# A minibinder against a GatB/YqeY domain-containing protein

Target, a GatB/YqeY domain-containing protein from Hyphomicrobiales: MDGGTRMKTRLRADLCAAMKRGGRREAALVRSLIAALDNAEAVPARPEQASLVRHDFGSRSADVERRRLSDQQVRDVLASEIEQRERAAAELDRLGEREQAALLRADALSATRYLAG

Starting design, a 94-residue minibinder: GDEILAEFKRAIKKAKKALKDNKALLEAAEAFEKQPIKDDEELFESAKAFLKIIKKVLKEAKEEGDEEAIEAAKDIIAYLEYIIIKLLARRAER

This is the structural model for those sequences.
């Protein structure tokens, strides 16, 4: 089981638990982290390898090789998500959206628990 | 290409597939696909507008008790919020 699948299994369990508690904010955060991992897996490992040139088209139909994520790559994706939320919160502060900024910062803090592990 | 624009187009396609029985959504999604998006400000406004549409779809699905549509809409909302966060983060780099 690759790192991406392992982390998404954990995130889906946490999503289920959050939904049972009525924790809508936590559930939305967890769904967003799953989406970030799904997007990272959708990007080909190499553009040339994922590109179906005319001759390769005959040997591979519509298949595109999906990127499997190591534990470190999963951690990098999640760290990037945390950083992006902190930067987006700073921008929201600049725009006067202080409550939304505070919520994003709380989300970033909450998400750090997934880096431990 | 712009990676965030590509992600937005993927979000539109995912919404069309998962919520294919909603004709108003399909029409709106096709309009967003056809519109040339020139810069980050247009992309940001388009993502926010599409997010509002999906939130309406979620509200309607809840009123109808359509659990499959509810879950699909929640997933698309999270995907669009992920895109909006990336755009805000990119804007903050200036």
């Amino acid at each position: 089981m690759d790192g991406g699948t392992r982390m998404k299994t954990r995130l889906r369990a946490d999503l289920c638990a959050a939904m049972k508690r009525g924790g809508r904010r936590e559930a939305a955060l967890v769904r967003s982290l799953i989406a970030a991992l799904d997007n990272a897996e959708a990007v080909p490992a190499r553009p040339e390898q994922a590109s179906l040139v005319r001759h390769d088209f005959g040997s591979r139909s519509a298949d595109v090789e999906r990127r499997r994520l190591s534990d470190q790559q999963v951690r990098d994706v999640l760290a990037s998500e945390i950083e992006q939320r902190e930067r987006a919160a700073a921008e929201l502060d600049r725009l006067g959206e202080r409550e939304q900024a505070a919520l994003l910062r709380a989300d970033a803090l909450s998400a750090t628990r997934y880096l431990a592990g | 290409g712009d990676e965030i624009l590509a992600e937005f187009k993927r979000a539109i396609k995912k919404a069309k597939k998962a919520l294919k029985d909603n004709k108003a959504l399909l029409e709106a999604a096709e309009a967003f696909e056809k519109q040339p998006i020139k810069d980050d400000e247009e992309l940001f406004e388009s993502a926010k507008a599409f997010l509002k549409i999906i939130k309406k779809v979620l509200k309607e699905a809840k009123e109808e008790g359509d659990e499959e549509a509810i879950e699909a809409a929640k997933d698309i909302i999270a995907y669009l919020e992920y895109i909006i966060i990336k755009l805000l983060a990119r804007r903050a780099e200036r």

The site was a helical face of the target, met by helix 4 of the binder. At one end, binder E71, K74, D75 and A78 gathered around target R31. In the middle, binder Y79 and Y82 lay against target N39. Further along, binder I85 and L88 reached target L104 and L92 respectively, and the end of the helix rested on target R87 and E91.

All structures and binding effects described here were computed, and none were measured. Each trial was made on the best design so far, called the parent, and every mutation was in the binder.

## Trial 1: K17R+A18L

Were the binder to take on K17R+A18L, the predicted result would be an improvement in binding. Neither helix 1 position held a stable contact with the target before or after, so contacts did not explain the gain. An effect on the binder's own fold was possible. Both mutations were carried forward.

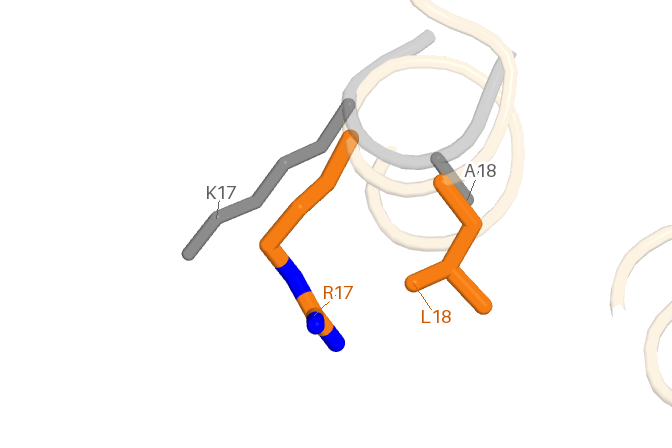
K17R+A18L, with old side chains gray and new ones orange; target residues, blue in close-ups, are too distant to appear here. Throughout, dashed lines are the polar contacts of just the one model drawn; the description keeps to bonds found in a majority of the models.

## Trial 2: A78L

Carrying A78L, the binder was predicted to be greatly impaired in binding relative to the parent. The alanine had nestled against target R31 and S32, whereas the leucine variant could not be placed reliably on the target. The helices probably approached too closely here for a larger side chain. A78 stayed.

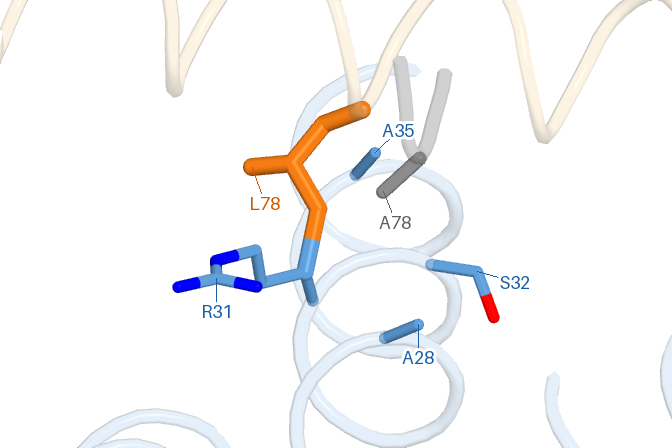
A78L beside target A28, R31, S32 and A35.

## Trial 3: A92D

When A92D was introduced, the modelled complex was much weaker. A92, near the end of helix 4, had rested on target R87, and the variant had no dependable bound arrangement. Aspartate can pair with arginine, but here it may have been repelled by target E91 or destabilized the helix. The mutation was dropped.

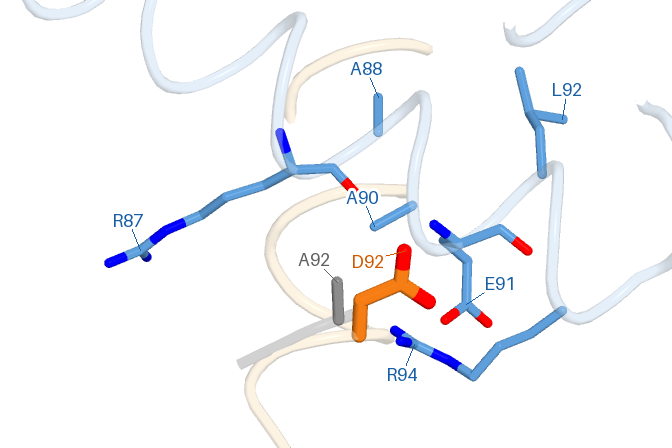
A92D laid onto the parent's pose, with target R87, A88, E91 and L92.

## Trial 4: E71M

With E71M, the expected result was a loss of binding. This helix 4 position gave up its salt bridge to target R31 for a contact with target M19, and binder A89 lost touch with target R87. The new nonpolar contact apparently did not repay the lost charge pair, and E71 was retained.

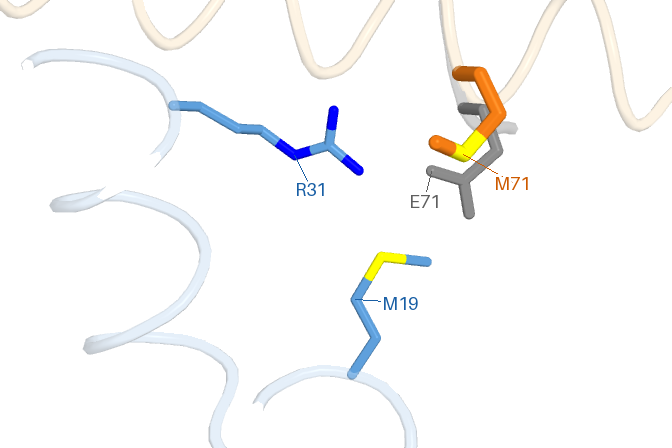
E71M with target M19 and R31.

## Trial 5: E7K+L88V

Carrying E7K+L88V, the binder was computed to bind far less well than the parent. E7, on helix 1, had hydrogen-bonded to target N39, while L88 had fitted against target A88 and L92. No trustworthy pose emerged for the variant. Either the charge reversal or the shorter, less helix-friendly valine could have been responsible. Neither was kept.

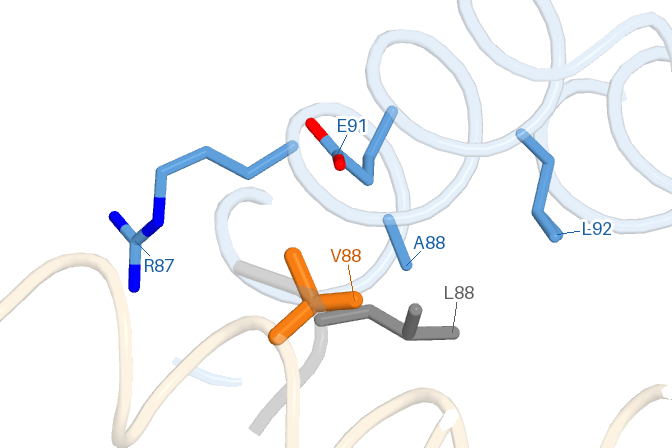
L88V facing target R87, A88, E91 and L92.

## Trial 6: E7H+E93W

When E7H+E93W was introduced, the predicted complex was much weaker. H7 still touched target N39, but without the hydrogen bond, and W93 lay against target R87 without the salt bridge. Binder R10 and Y79 also lost hydrogen bonds to target N39, and binder A78 left target S32. These losses seemed to outweigh a new hydrogen bond from binder K86 to target Q84. The parent stood.

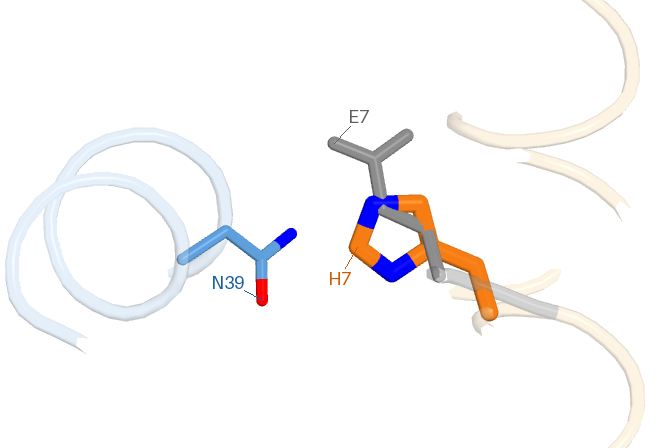
E7H next to target N39.

## Trial 7: I54V+Y82T

For I54V+Y82T, the computed result was a large improvement in binding. Y82 had lain against target A36 and E81 and hydrogen-bonded to target N39, whereas T82 only grazed target S32, E81 and R85. Binder A89 also lost its contact with target R87.

A gain despite sparser contact suggested that the bulky ring had fitted poorly. However, I54V, on helix 3 and without lasting target contact, could have helped through the fold. The double mutant became the parent.

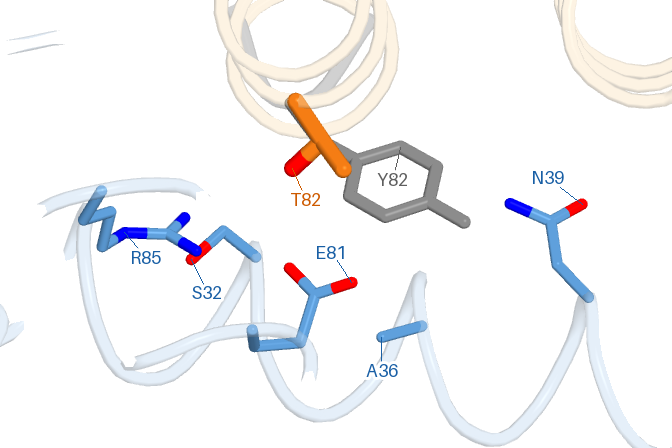
Y82T among target S32, A36, N39, E81 and R85.

## Trial 8: D75G+A78I

Carrying D75G+A78I, the binder was severely impaired in predicted binding. Glycine removed the salt bridge from position 75 to target R31, while I78 kept alanine's contacts with target R31 and S32. Binder E7 and R10 lost contacts with target N39, as did binder K74 with target R31. The missing charge, a more flexible helix or crowding at position 78 could each have contributed. The pair was discarded.

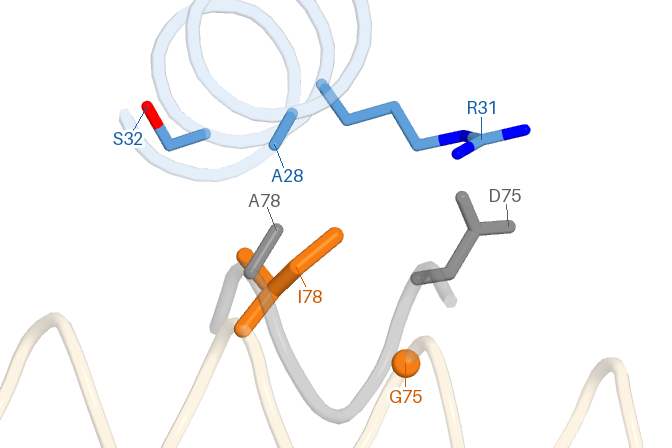
D75G+A78I opposite target A28, R31 and S32.

## Trial 9: K86T

When K86T was introduced, the modelled complex was about as tight as before. On helix 4, threonine stayed against target Q84 and hydrogen-bonded to it, but lysine's salt bridge to target E81 disappeared. Binder Y79 gained a hydrogen bond to target D38. The exchanges appeared to balance, and the parent kept K86.

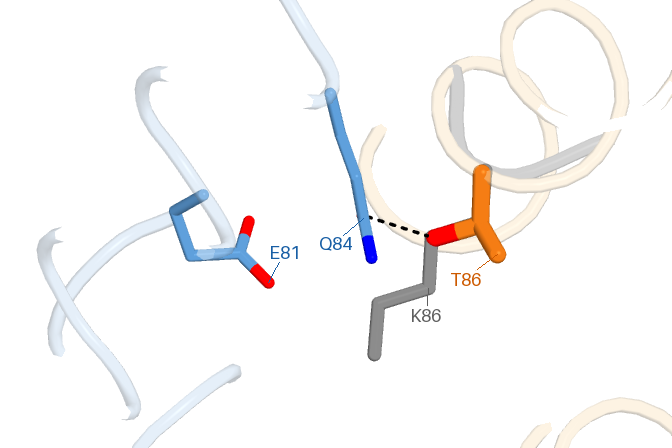
K86T with target E81 and Q84.

## Trial 10: K74D+T82Y

Were the parent to take on K74D+T82Y, the predicted result would be a large loss of binding. D74 swapped lysine's like-charge contact with target R31 for a salt bridge to target R24. The restored tyrosine touched target S32, A36 and E81 and again hydrogen-bonded to target N39. Meanwhile, binder E71 lost its bridge to target R31, and binder A78 left target S32. This was consistent with a poorly fitting tyrosine, though D74 might have shared the blame. Neither mutation was adopted.

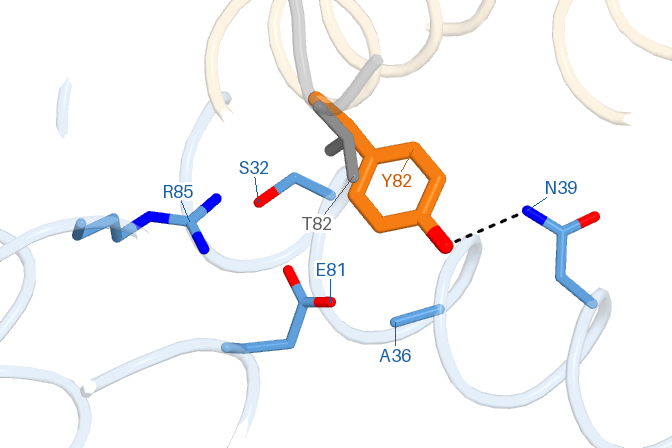
T82Y surrounded by target S32, A36, N39, E81 and R85.

## Trial 11: K74L

Carrying K74L, the binder was predicted to bind better than the parent. Leucine kept the contact with target R31 without placing a positive charge beside it, and binder Y79 gained a hydrogen bond to target D38. Relief of repulsion was the likely reason, with arginine's aliphatic stem offering a suitable surface for leucine. K74L was carried forward.

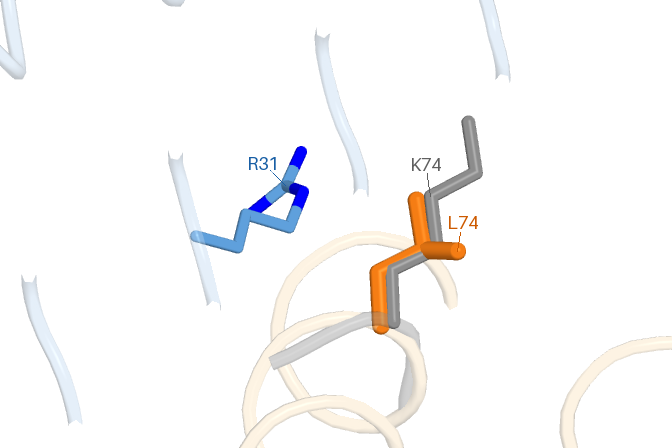
K74L alongside target R31.

## Trial 12: E30K+T82N

When E30K+T82N was introduced, the computed complex was tighter. Where threonine had only brushed the target, N82 settled against target S32 and hydrogen-bonded to its backbone and to target R85. A compact amide, able to donate and accept hydrogen bonds, plausibly suited this polar spot. Binder K62 also no longer lay near the like charge of target R24. Position 30, on helix 2, had no persistent target contact in either form, but its contribution was not isolated. Both mutations joined the parent.

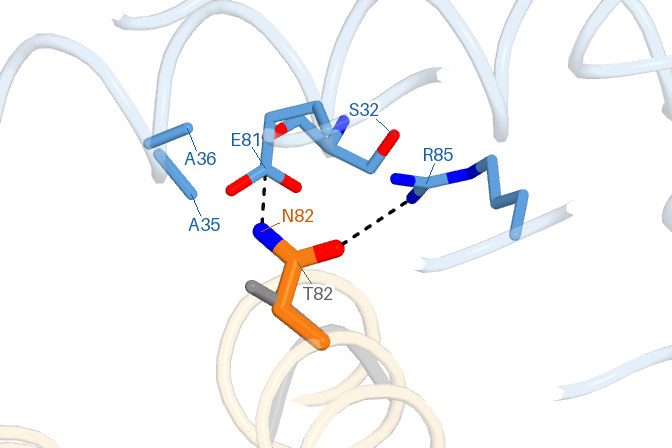
T82N near target S32, A35, A36, E81 and R85.

## Trial 13: E7R

With E7R, the expected result was a loss of binding. Arginine still touched target N39 but lacked glutamate's hydrogen bond to it. Binder K86 gained a salt bridge to target E81 and a hydrogen bond to target Q84, apparently without compensating. Position 7 seemed to need a hydrogen-bond acceptor like glutamate's carboxylate, and E7 stayed.

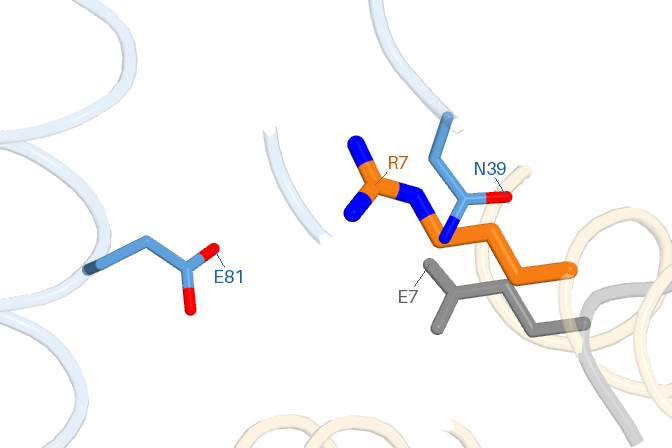
E7R with target N39 and E81.

## Trial 14: E7S+A78L

Carrying E7S+A78L, the binder was greatly impaired in modelled binding. It shifted on the target: S7 no longer held target N39, and position 78 moved from target R31 and S32 to target R24 and A28. Binder R10 lost contacts with target N39 and A42, and binder E71 lost its bridge to target R31. The shift fitted the crowding inferred for A78L alone, although the short serine might have contributed. The parent was retained.

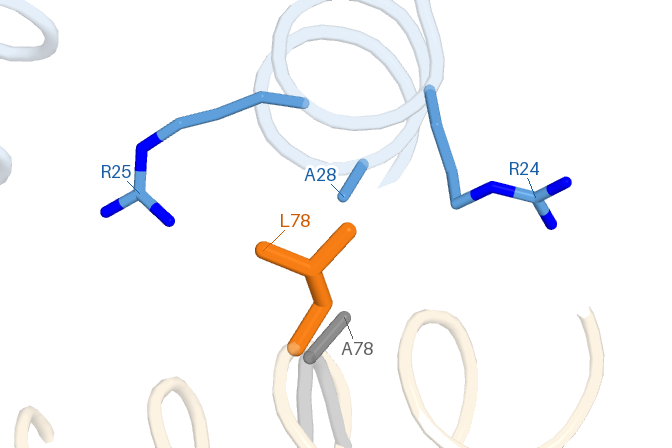
A78L with the old binder laid onto the new pose, near target R24, R25 and A28.

## Trial 15: D75Q

When D75Q was introduced, the predicted strength of the complex was essentially no different. The salt bridge to target R31 gave way to a glancing contact, while binder A89 gained contact with target R87. That bridge therefore seemed dispensable, perhaps because binder E71 still paired with the same arginine. The parent kept D75.

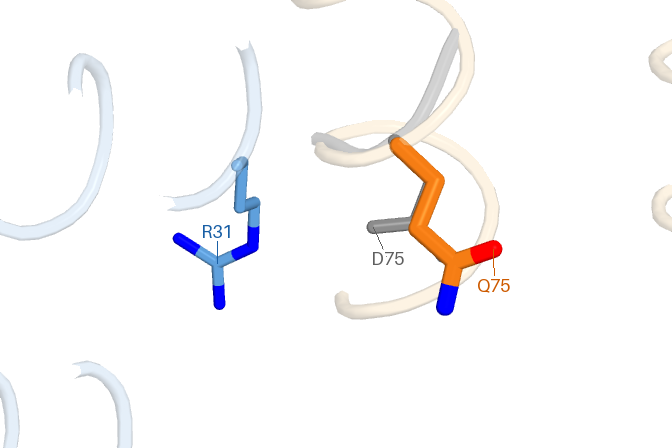
D75Q beside target R31.

## Trial 16: E7L+A89H

For E7L+A89H, the computed result was a loss of binding. L7 touched target N39 but could not hydrogen-bond to it, and binder R10 lost its hold on target N39 and A42. On helix 4, H89 kept alanine's contact with target Q84 and also reached target R87. Binder K86 traded packing against target Q84 for a hydrogen bond to it and a salt bridge to target E81, and binder A92 met target E91. The helix 1 losses may have outweighed these gains, though the mutations were not tested separately. Neither was kept.

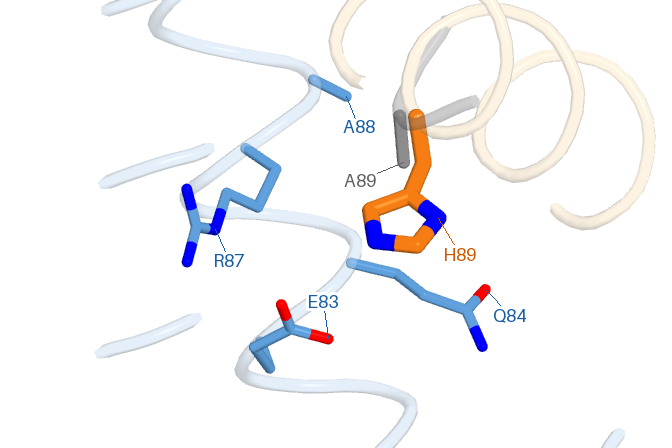
A89H facing target E83, Q84, R87 and A88.

## The final design

The best design came from trial 12 and carried K17R+A18L+E30K+I54V+K74L+Y82N. It was predicted to bind far better than the starting design, with a confidently modelled interface.

Final sequence: GDEILAEFKRAIKKAKRLLKDNKALLEAAKAFEKQPIKDDEELFESAKAFLKIVKKVLKEAKEEGDEEAIEAALDIIAYLENIIIKLLARRAER

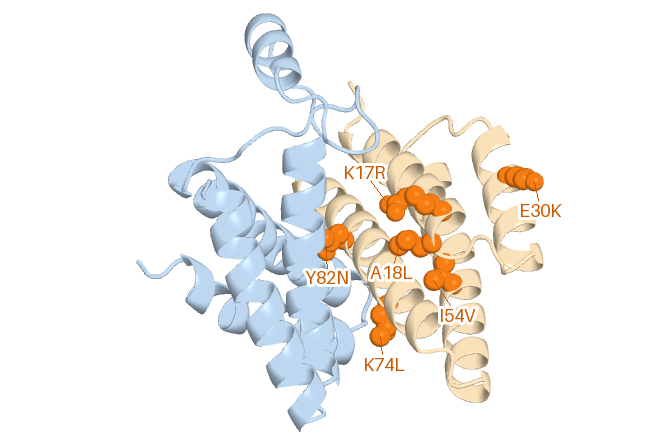
The whole final complex, with the target pale blue, the binder pale orange and side chains that differ from the start as orange spheres.

## What this target wants from a binder

The predictions favored an interface carried by helix 4 and supported by helix 1. Around target R31, they preferred glutamate at binder position 71, nonpolar leucine over lysine at 74, and a small alanine at 78, while 75 tolerated glutamine. In the middle, the best design had a compact, hydrogen-bonding asparagine at 82, with binder Y79 against target A35, D38 and N39, and binder E7 and R10 hydrogen-bonded to target N39. At the far end, it kept hydrophobic I85 and L88 against the target's leucines, and A92 and E93 against target R87. Binder position 86 accepted lysine or threonine.

Single mutations argued against arginine at binder position 7, methionine at 71, leucine at 78 and aspartate at 92. Glycine at 75, tyrosine at 82, valine at 88 and tryptophan at 93 were suspect only from paired mutations. Overall, the predictions favored modest side chains where the helices came close, and extra contacts elsewhere did not make up for disturbing binder E7 at target N39 or binder E71 at target R31.